# Substitutions in an antibody Fv against a Paenibacillus tail fiber assembly protein

## The covered surface

The binder, an antibody Fv, covered a patch in the N-terminal part of a Paenibacillus tail fiber assembly protein. The patch ran from a strand through a loop to a short helix and the residue just beyond it. All structures and outcomes here were computed, not measured, and real binding may differ.

Target sequence: MSKIGPKVYYRKTTGEVIYITSQVESPWAVETTKEQDMGFYPQLKGFDPEQVDVLKLEFDKYTEDFTRAKSYWVNPDTGKLEFAYVDTGESKPDYQAPLTEQVSDLKARQDSTEAALLALMDVTKA

Starting Fv: VH: EVKLEESGGGLVQPGRSMKLSCVASGFTFSDYIMNWVRQSPEKGLEWIAQILTKSDNYETYYSDSVKGRFTISRDDSKSSVYLQMKNLRSEDMGIYYCTWLDDGTLNWGQGTSVTVSS VL: DVVMTQTPLSLPVSLGDQASISCRSSQSLDKDPNLILLHWYLQKPGQSPKLLIHRVSIRASGVPDRFSGSGSGTDFTLKISRVEAEDLGVYFCSQPSGYSMTFGGGTKLELK

Here is the predicted structure of the unmutated complex.
């Protein structure tokens, strides 16, 4: 294995992110368990393992979203990472799905609509 | 049962070339990173070269002592890894091991001997 | 570049003795848990190296419990509680360095 993505450690009940591990690129690297990480990183020491969860990301996943976001959390209802890109001044950030995924989804729908439209145009000409 | 069988070693004059081969069996060869490691009385064990898998675009890495002179390559259809050695020097003499990398640990073949002598 | 220094180079023993082999790294290995890959290999006479202990302290399959590994930071130790004839050979520690792997110089465990 040459690429290990970041791991997002968060509080199960609130979704508060405690620590995000650095990604690793090395042919020698091995995966670590939640127990190993919680014993190694000072930021995770002292937490009850039953109150902490981990979200494993693919290598380079959401790099742009992490750079652009003002804050992030793991939504405890969905288990998904969400980002707030603007400071609204409110006590609760405006969390949403990663913008990079939203743009990709919109493009996919645009392409599908375009294909359907072209198919319909062919039928009306026949 | 996993096996790594090196071949192609022998006696070679300084400045000449030699190509080592290693044939693997007993595991899915294409999934694993392969390395060459040599052993000499003077330097002990010395990592030489590495070739990654298809998913990593078969990237290669070399120790500074052989960079520019040695080329590692692989043929996944033959479950084989190779070491092309050019401009051999007396310090290249030793036993060359083919190794496969599994979960951060090396698994070694039997080795093939390279003697560099005029 | 990580340099691994083993001591002693030669360790004469009698069967049944305790033995202790040291491996010291030039840089601390406590930076990234995915890369704390301090391993010990045993090369018996006429054989290729075989994994003995991986990740500092975990015995490889089939390795007797008389072998133990320990250490952290820059200092690592392999201990044999009661040396047997099958334990004779050369012990090597290893650790990745960037994209390469480095080995200690070896410790020859041999009869007095």
């Amino acid at each position: 294995m040459s690429k290990i993505g970041p791991k997002v450690y968060y509080r199960k009940t609130t979704g508060e992110v405690i620590y995000i591990t650095s990604q690793v690129e090395s042919p020698w690297a091995v995966e670590t368990t939640k127990e190993q990480d919680m014993g190694f990183y000072p930021q995770l020491k002292g937490f009850d393992p039953e109150q902490v969860d981990v979200l494993k990301l693919e290598f380079d996943k959401y790099t742009e979203d992490f750079t652009r976001a003002k804050s992030y959390w793991v939504n405890p209802d969905t288990g998904k990472l969400e980002f707030a890109y603007v400071d609204t001044g409110e006590s609760k950030p405006d969390y949403q799905a990663p913008l990079t995924e939203q743009v990709s989804d919109l493009k996919a729908r645009q392409d599908s609509t375009e294909a359907a439209l072209l198919a319909l145009m062919d039928v009306t000409k026949a | 049962e996993v096996k790594l069988e090196e071949s192609g070693g022998g006696l070679v004059q300084p400045g000449r070339s030699m190509k080592l081969s290693c044939v693997a069996s007993g595991f899915t060869f294409s999934d694993y990173i392969m390395n060459w490691v040599r052993q000499s009385p003077e330097k002990g064990l010395e990592w030489i070269a590495q070739i990654l898998t298809k998913s990593d675009n078969y990237e290669t890495y070399y120790s500074d002592s052989v960079k520019g002179r040695f080329t590692i390559s692989r043929d996944d259809s033959k479950s084989s890894v190779y070491l092309q050695m050019k401009n051999l020097r007396s310090e290249d003499m030793g036993i060359y091991y083919c190794t496969w990398l599994d979960d951060g640990t090396l698994n070694w073949g039997q080795g093939t001997s390279v003697t560099v002598s005029s | 570049d990580v340099v691994m220094t083993q001591t002693p180079l030669s360790l004469p023993v009698s069967l049944g003795d305790q033995a202790s082999i040291s491996c010291r790294s030039s840089q601390s290995l406590d930076k990234d848990p995915n890369l704390i890959l301090l391993h010990w290999y045993l090369q018996k006479p006429g054989q290729s190296p075989k994994l003995l202990i991986h990740r500092v302290s975990i015995r490889a399959s089939g390795v007797p419990d008389r072998f133990s590994g320990s250490g952290s930071g820059t200092d690592f130790t392999l201990k044999i509680s009661r040396v047997e004839a099958e334990d004779l050979g050369v012990y090597f520690c290893s650790q990745p360095s960037g994209y390469s792997m480095t080995f200690g110089g070896g410790t020859k465990l041999e009869l007095k």

Numbering is sequential along each chain rather than by an antibody scheme. The prefixes H: and L: mark the binder's heavy and light chains, and unprefixed residues belong to the target.

In the starting model, CDR-H3 and CDR-L3 met the target loop at Pro27 and Trp28, while CDR-L1 stretched from Val24 to Phe40 and Tyr41. Each variant was made from, and compared with, the best design so far, called the incumbent.

## The light chain and the rim of the target loop

L:R55H + L:M101W was predicted to bind much more weakly than the starting design. L:Arg55 in CDR-L2 had rested against Val30 and hydrogen-bonded to the Glu31 backbone, and L:Met101 in CDR-L3 had touched Trp28. The variant could not be placed reliably, so its contacts were unknown. Histidine may have lacked the reach of arginine, or tryptophan may have crowded Trp28.

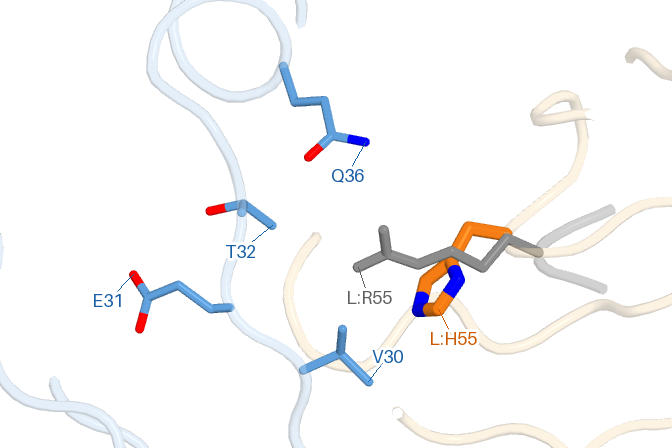
L:R55H near Val30, Glu31, Thr32 and Gln36, with the old side chain in gray, the new one in orange and target residues in blue. Here and below, any dashes link polar atoms that lie close in one sampled model; only those that persist from model to model count as bonds in the text.

With L:K31R + L:L35I, predicted affinity was far lower. Within CDR-L1, L:Lys31 had only grazed Phe40, whereas L:Leu35 had lain against Val24 and Ala29. No dependable pose emerged. Both substitutions preserved chemical character, so a change of shape, such as isoleucine's branch beside the backbone, may have disturbed the loop.

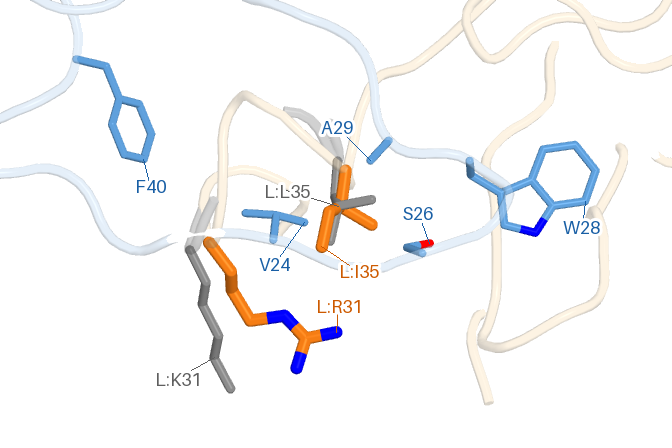
L:L35I and L:K31R with Val24, Ser26, Trp28, Ala29 and Phe40.

H:N35K + L:D30T was a much poorer predicted binder. H:Asn35 in CDR-H1 had made slight contact with Trp28, and L:Asp30 in CDR-L1 with Phe40. The variant's position was uncertain. Heavy-chain position 35 usually lies partly buried near the junction of the two domains, where a long, charged lysine could be costly.

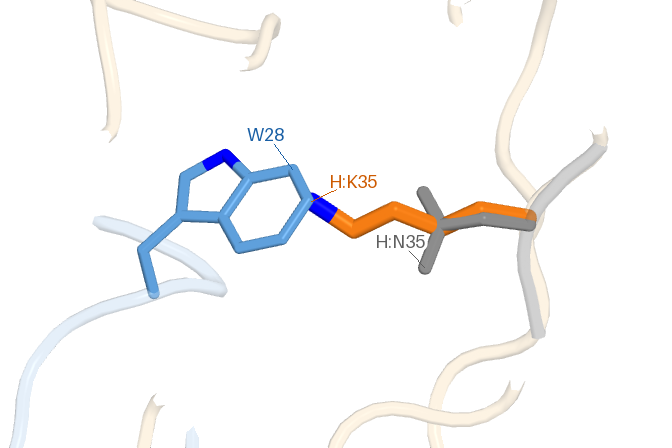
H:N35K beside Trp28, with the variant laid onto the earlier design's pose.

H:L106I + L:Y99L was predicted to bind more weakly. H:Leu106 in CDR-H3 had touched Trp28, while L:Tyr99 in CDR-L3 had set its side chain against Pro27 and hydrogen-bonded to Trp28 through its backbone. The model gave no trustworthy arrangement. Aromatic rings pair well with proline, so losing the ring was a plausible cause, although the heavy-chain substitution may have contributed.

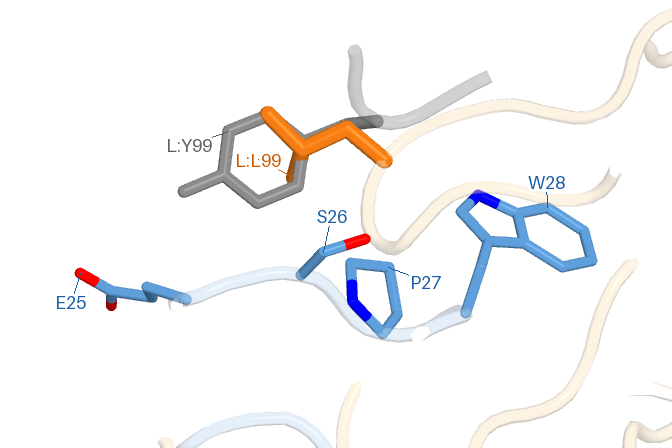
L:Y99L near Glu25, Ser26, Pro27 and Trp28, with the variant laid onto the earlier design's pose.

## The heavy-chain loops and CDR-L1

Predicted affinity was lower for H:L52F + H:D103R + L:P33L. H:Leu52 in CDR-H2 had lacked a steady target contact, H:Asp103 in CDR-H3 had touched Val30, and L:Pro33 had nestled among Thr32, Phe40 and Tyr41. The new complex was poorly defined. Removing proline could have loosened CDR-L1, but that effect was inseparable from the added bulk and the charge reversal in the heavy chain.

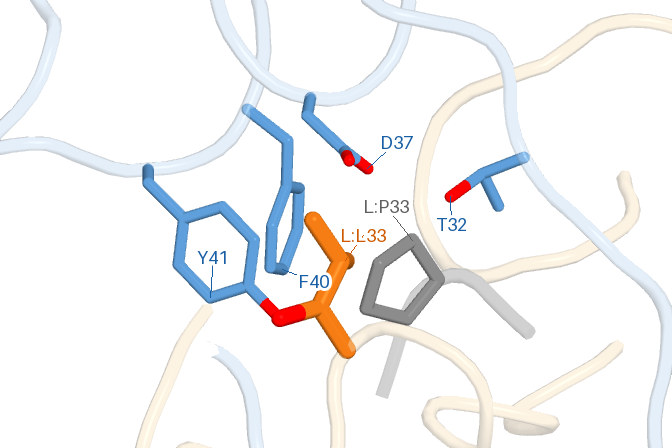
L:P33L with Thr32, Asp37, Phe40 and Tyr41.

H:I33W + L:L35F gave a much poorer predicted binder. Large rings replaced H:Ile33, which had met Pro27 from CDR-H1, and L:Leu35, which had met Val24 and Ala29. No reliable pose was found. Either ring may have been too large for the starting arrangement.

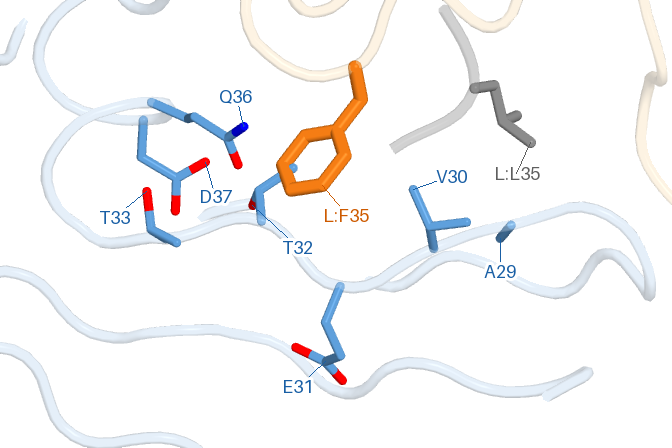
L:L35F near Ala29, Val30, Thr32, Gln36 and Asp37, with the variant laid onto the earlier design's pose.

L:N34L + L:L35Y + L:R55K was predicted to bind more tightly and became the incumbent. L:Asn34 had touched Ile4 and Val24 and hydrogen-bonded with the Val30 backbone. L:Leu34 instead lay against Val24, Ser26 and Ala29, largely taking over the former role of L:Leu35, while L:Tyr35 only brushed Phe40. L:Lys55 kept the Val30 contact but not the hydrogen bond to Glu31.

L:Pro33 left Thr32, Phe40 and Tyr41, while H:Asn35 and H:Gln50 gained contact with Trp28, and H:Asp56 with Met1. CDR-L1 appeared to have reseated itself, perhaps making room for a ring at light-chain position 35. Closer enclosure of Trp28 may have outweighed the lost hydrogen bonds, though no single substitution could be credited.

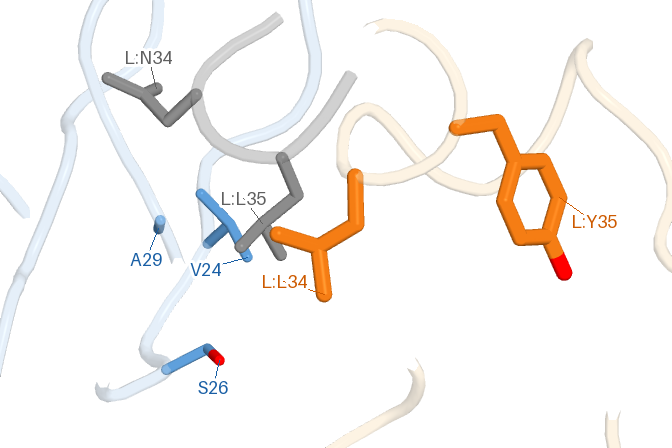
L:N34L and L:L35Y with Val24, Ser26 and Ala29, with the old binder laid onto the new pose.

## The helix face and the edge of the site

H:N35K + H:L101V + L:I36H was predicted to bind much more weakly than the new incumbent. H:Asn35 and H:Leu101 had both bordered Trp28, and L:Ile36 had fitted against Thr32, Gln36 and Phe40. The variant could not be positioned with confidence. Lysine again brought charge toward Trp28, valine shortened a nonpolar neighbor, and histidine offered the helix a more polar surface. Any of these could have been responsible.

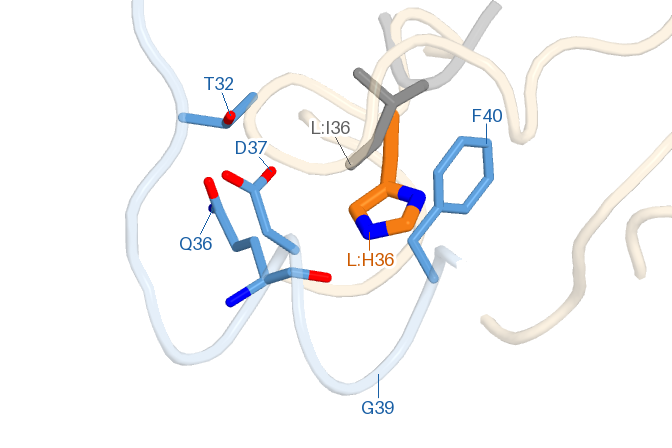
L:I36H near Thr32, Gln36, Asp37 and Phe40, with the variant laid onto the earlier design's pose.

L:L29V + L:Y35L was a better predicted binder, and both substitutions were carried forward. L:Leu29 had touched Phe40, but the shorter L:Val29 made no steady target contact. The restored L:Leu35 settled against Phe40, which tyrosine had merely skimmed, and L:Leu34 lost its contact with Ser26. Leucine at position 35 thus had a different partner than at the start, and shortening L:Leu29 may have given it room.

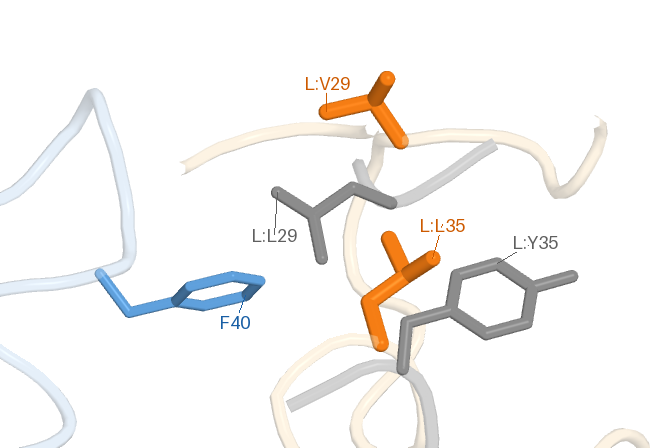
L:Y35L and L:L29V with Phe40.

For H:D103W + L:K31V + L:D32G, predicted affinity was much lower. H:Asp103 and L:Asp32 had been only marginally in contact with Val30 and Tyr41, respectively. L:Lys31 had lain along Tyr19 and formed a hydrogen bond from its backbone to Ser22. The variant's pose was unresolved. Valine may have been too short to reach Tyr19, or tryptophan too bulky for CDR-H3.

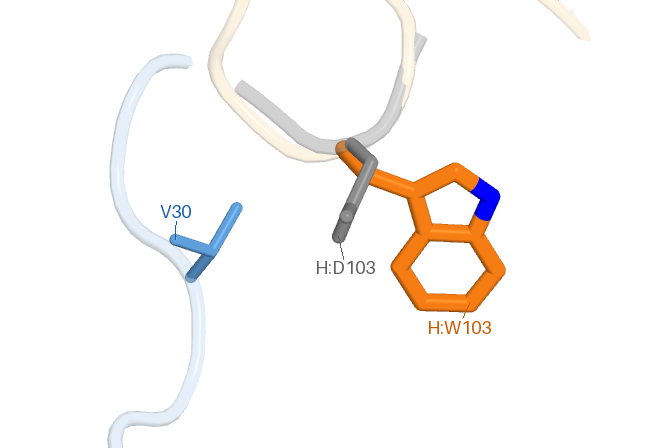
H:D103W beside Val30, with the variant laid onto the earlier design's pose.

## Around Pro27 and Trp28

L:L34A + L:Y99K was a far poorer predicted binder. L:Ala34 gave up leucine's contact with Val24 and formed a backbone hydrogen bond with Val30, as the original asparagine had. L:Lys99 retained tyrosine's Met1 contact and backbone bond to Trp28 but lost Pro27.

The pose shifted, with L:Pro33 returning to Thr32, Phe40 and Tyr41. H:Asn35 and H:Gln50 lost Trp28, and H:Leu52 lost Pro27. This partial return to the starting arrangement suggested that L:Leu34, the ring at light-chain position 99, or both had held the newer one in place.

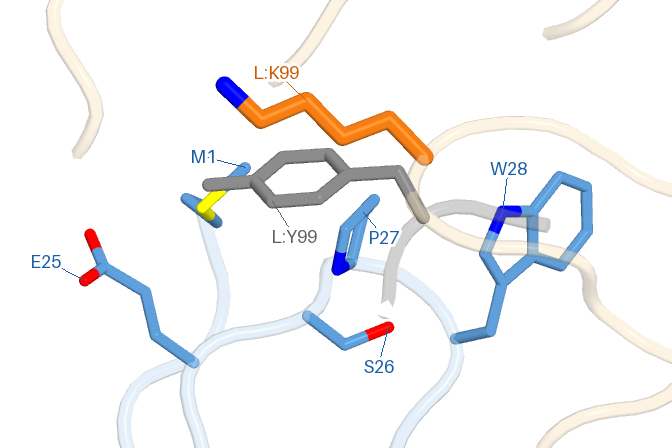
L:Y99K with Met1, Glu25, Ser26, Pro27 and Trp28.

H:I33V + H:L52P + H:D103E was predicted to bind more weakly. H:Ile33 had lightly touched Pro27, and H:Leu52 had met both Met1 and Pro27, but neither replacement kept a steady target contact. H:Glu103 stayed as peripheral to Val30 as aspartate had been. H:Gln50 also lost Trp28, and H:Asp56 lost Met1. The smaller side chains probably left this flank underfilled, and proline may have distorted CDR-H2.

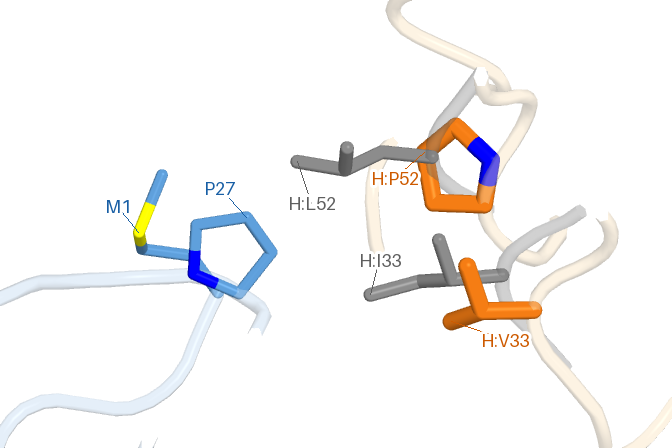
H:L52P and H:I33V with Met1 and Pro27.

## Loop glycines and their surroundings

H:G104Y + L:I36Q + L:G98T had a much lower predicted affinity. H:Gly104 had skirted Trp28 and Val30, L:Gly98 had hydrogen-bonded through its backbone to Ser26, and L:Ile36 had covered Thr32, Gln36 and Phe40. No convincing pose was obtained. Side chains at the glycine positions could have obstructed close approach, and glutamine, like histidine earlier, may have suited the helix less well than isoleucine.

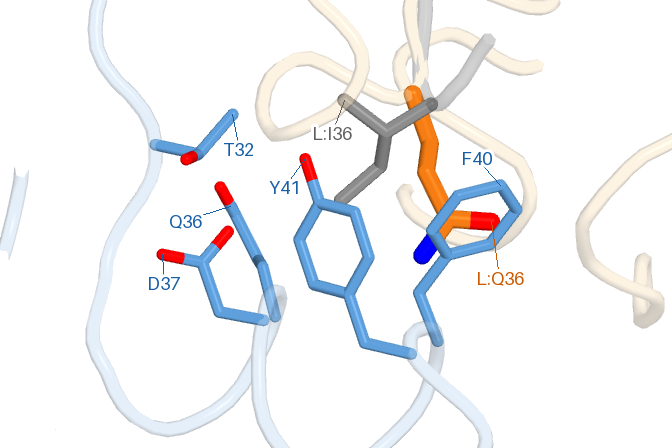
L:I36Q near Thr32, Gln36, Asp37, Phe40 and Tyr41, with the variant laid onto the earlier design's pose.

L:D32G + L:Y99F was predicted to bind more tightly and replaced the incumbent. Where L:Asp32 had only grazed Tyr41, L:Gly32 formed a backbone hydrogen bond to it. L:Phe99 kept the contacts with Met1 and Pro27 and the backbone bond to Trp28, and added Glu25 and Ser26. Glycine's flexibility may have let the backbone turn toward Tyr41, and the ring may have sat closer without its hydroxyl. Neither was tested alone, and the earlier poor prediction for L:D32G had involved different accompanying substitutions.

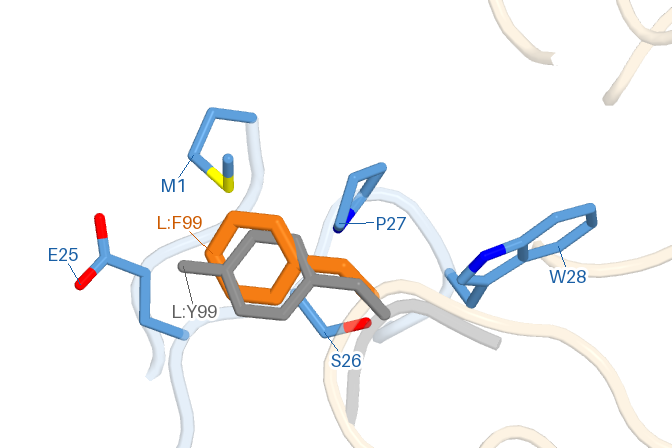
L:Y99F with Met1, Glu25, Ser26, Pro27 and Trp28.

Predicted affinity was lower with H:N35E + L:V56L, and the incumbent was kept. H:Glu35 still touched Trp28, and L:Leu56 in CDR-L2 still touched Phe40. Elsewhere, L:Asp30 lost its backbone hydrogen bond to Ser22, and L:Lys55 lost contact with Gln36. The larger leucine may have displaced nearby light-chain residues. Alternatively, as the lysine variants also suggested, charge may have been unwelcome beside Trp28.

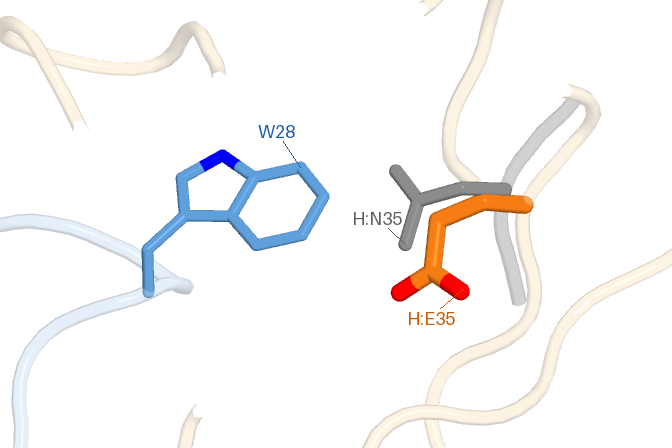
H:N35E beside Trp28.

## What the target wants

The best design overall carried L:L29V + L:D32G + L:N34L + L:R55K + L:Y99F, with the heavy chain unchanged. It was predicted to bind far more tightly than the starting Fv, and its interface was modelled with confidence.

Final Fv: VH: EVKLEESGGGLVQPGRSMKLSCVASGFTFSDYIMNWVRQSPEKGLEWIAQILTKSDNYETYYSDSVKGRFTISRDDSKSSVYLQMKNLRSEDMGIYYCTWLDDGTLNWGQGTSVTVSS VL: DVVMTQTPLSLPVSLGDQASISCRSSQSVDKGPLLILLHWYLQKPGQSPKLLIHKVSIRASGVPDRFSGSGSGTDFTLKISRVEAEDLGVYFCSQPSGFSMTFGGGTKLELK

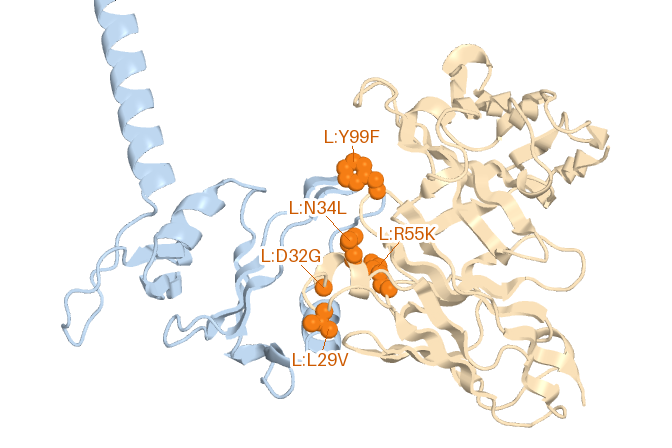
The whole final complex, with the target in pale blue, the binder in pale orange and the side chains that differ from the start as orange spheres.

The predictions favored an uncharged enclosure for Trp28, formed by H:Asn35, H:Trp47, H:Gln50, H:Leu101, H:Leu106, L:Pro96 and L:Met101. Met1 and Pro27 were best served by an aromatic ring, L:Phe99, together with H:Leu52 and H:Tyr61. Val24 was matched by L:Leu34, and Phe40 by the aliphatic L:Leu35, L:Ile36 and L:Val56, backed by L:Phe76. Hydrogen bonds came mainly from the light-chain backbone, reaching Ser22, Ser26, Trp28 and Tyr41.

Because substitutions always came in groups, the cautions for individual positions remained inferences. The predictions disfavored charge at heavy-chain position 35, polar replacements for L:Ile36, side chains at H:Gly104 or L:Gly98, shortening L:Leu34 or H:Leu52, and removing the ring at light-chain position 99.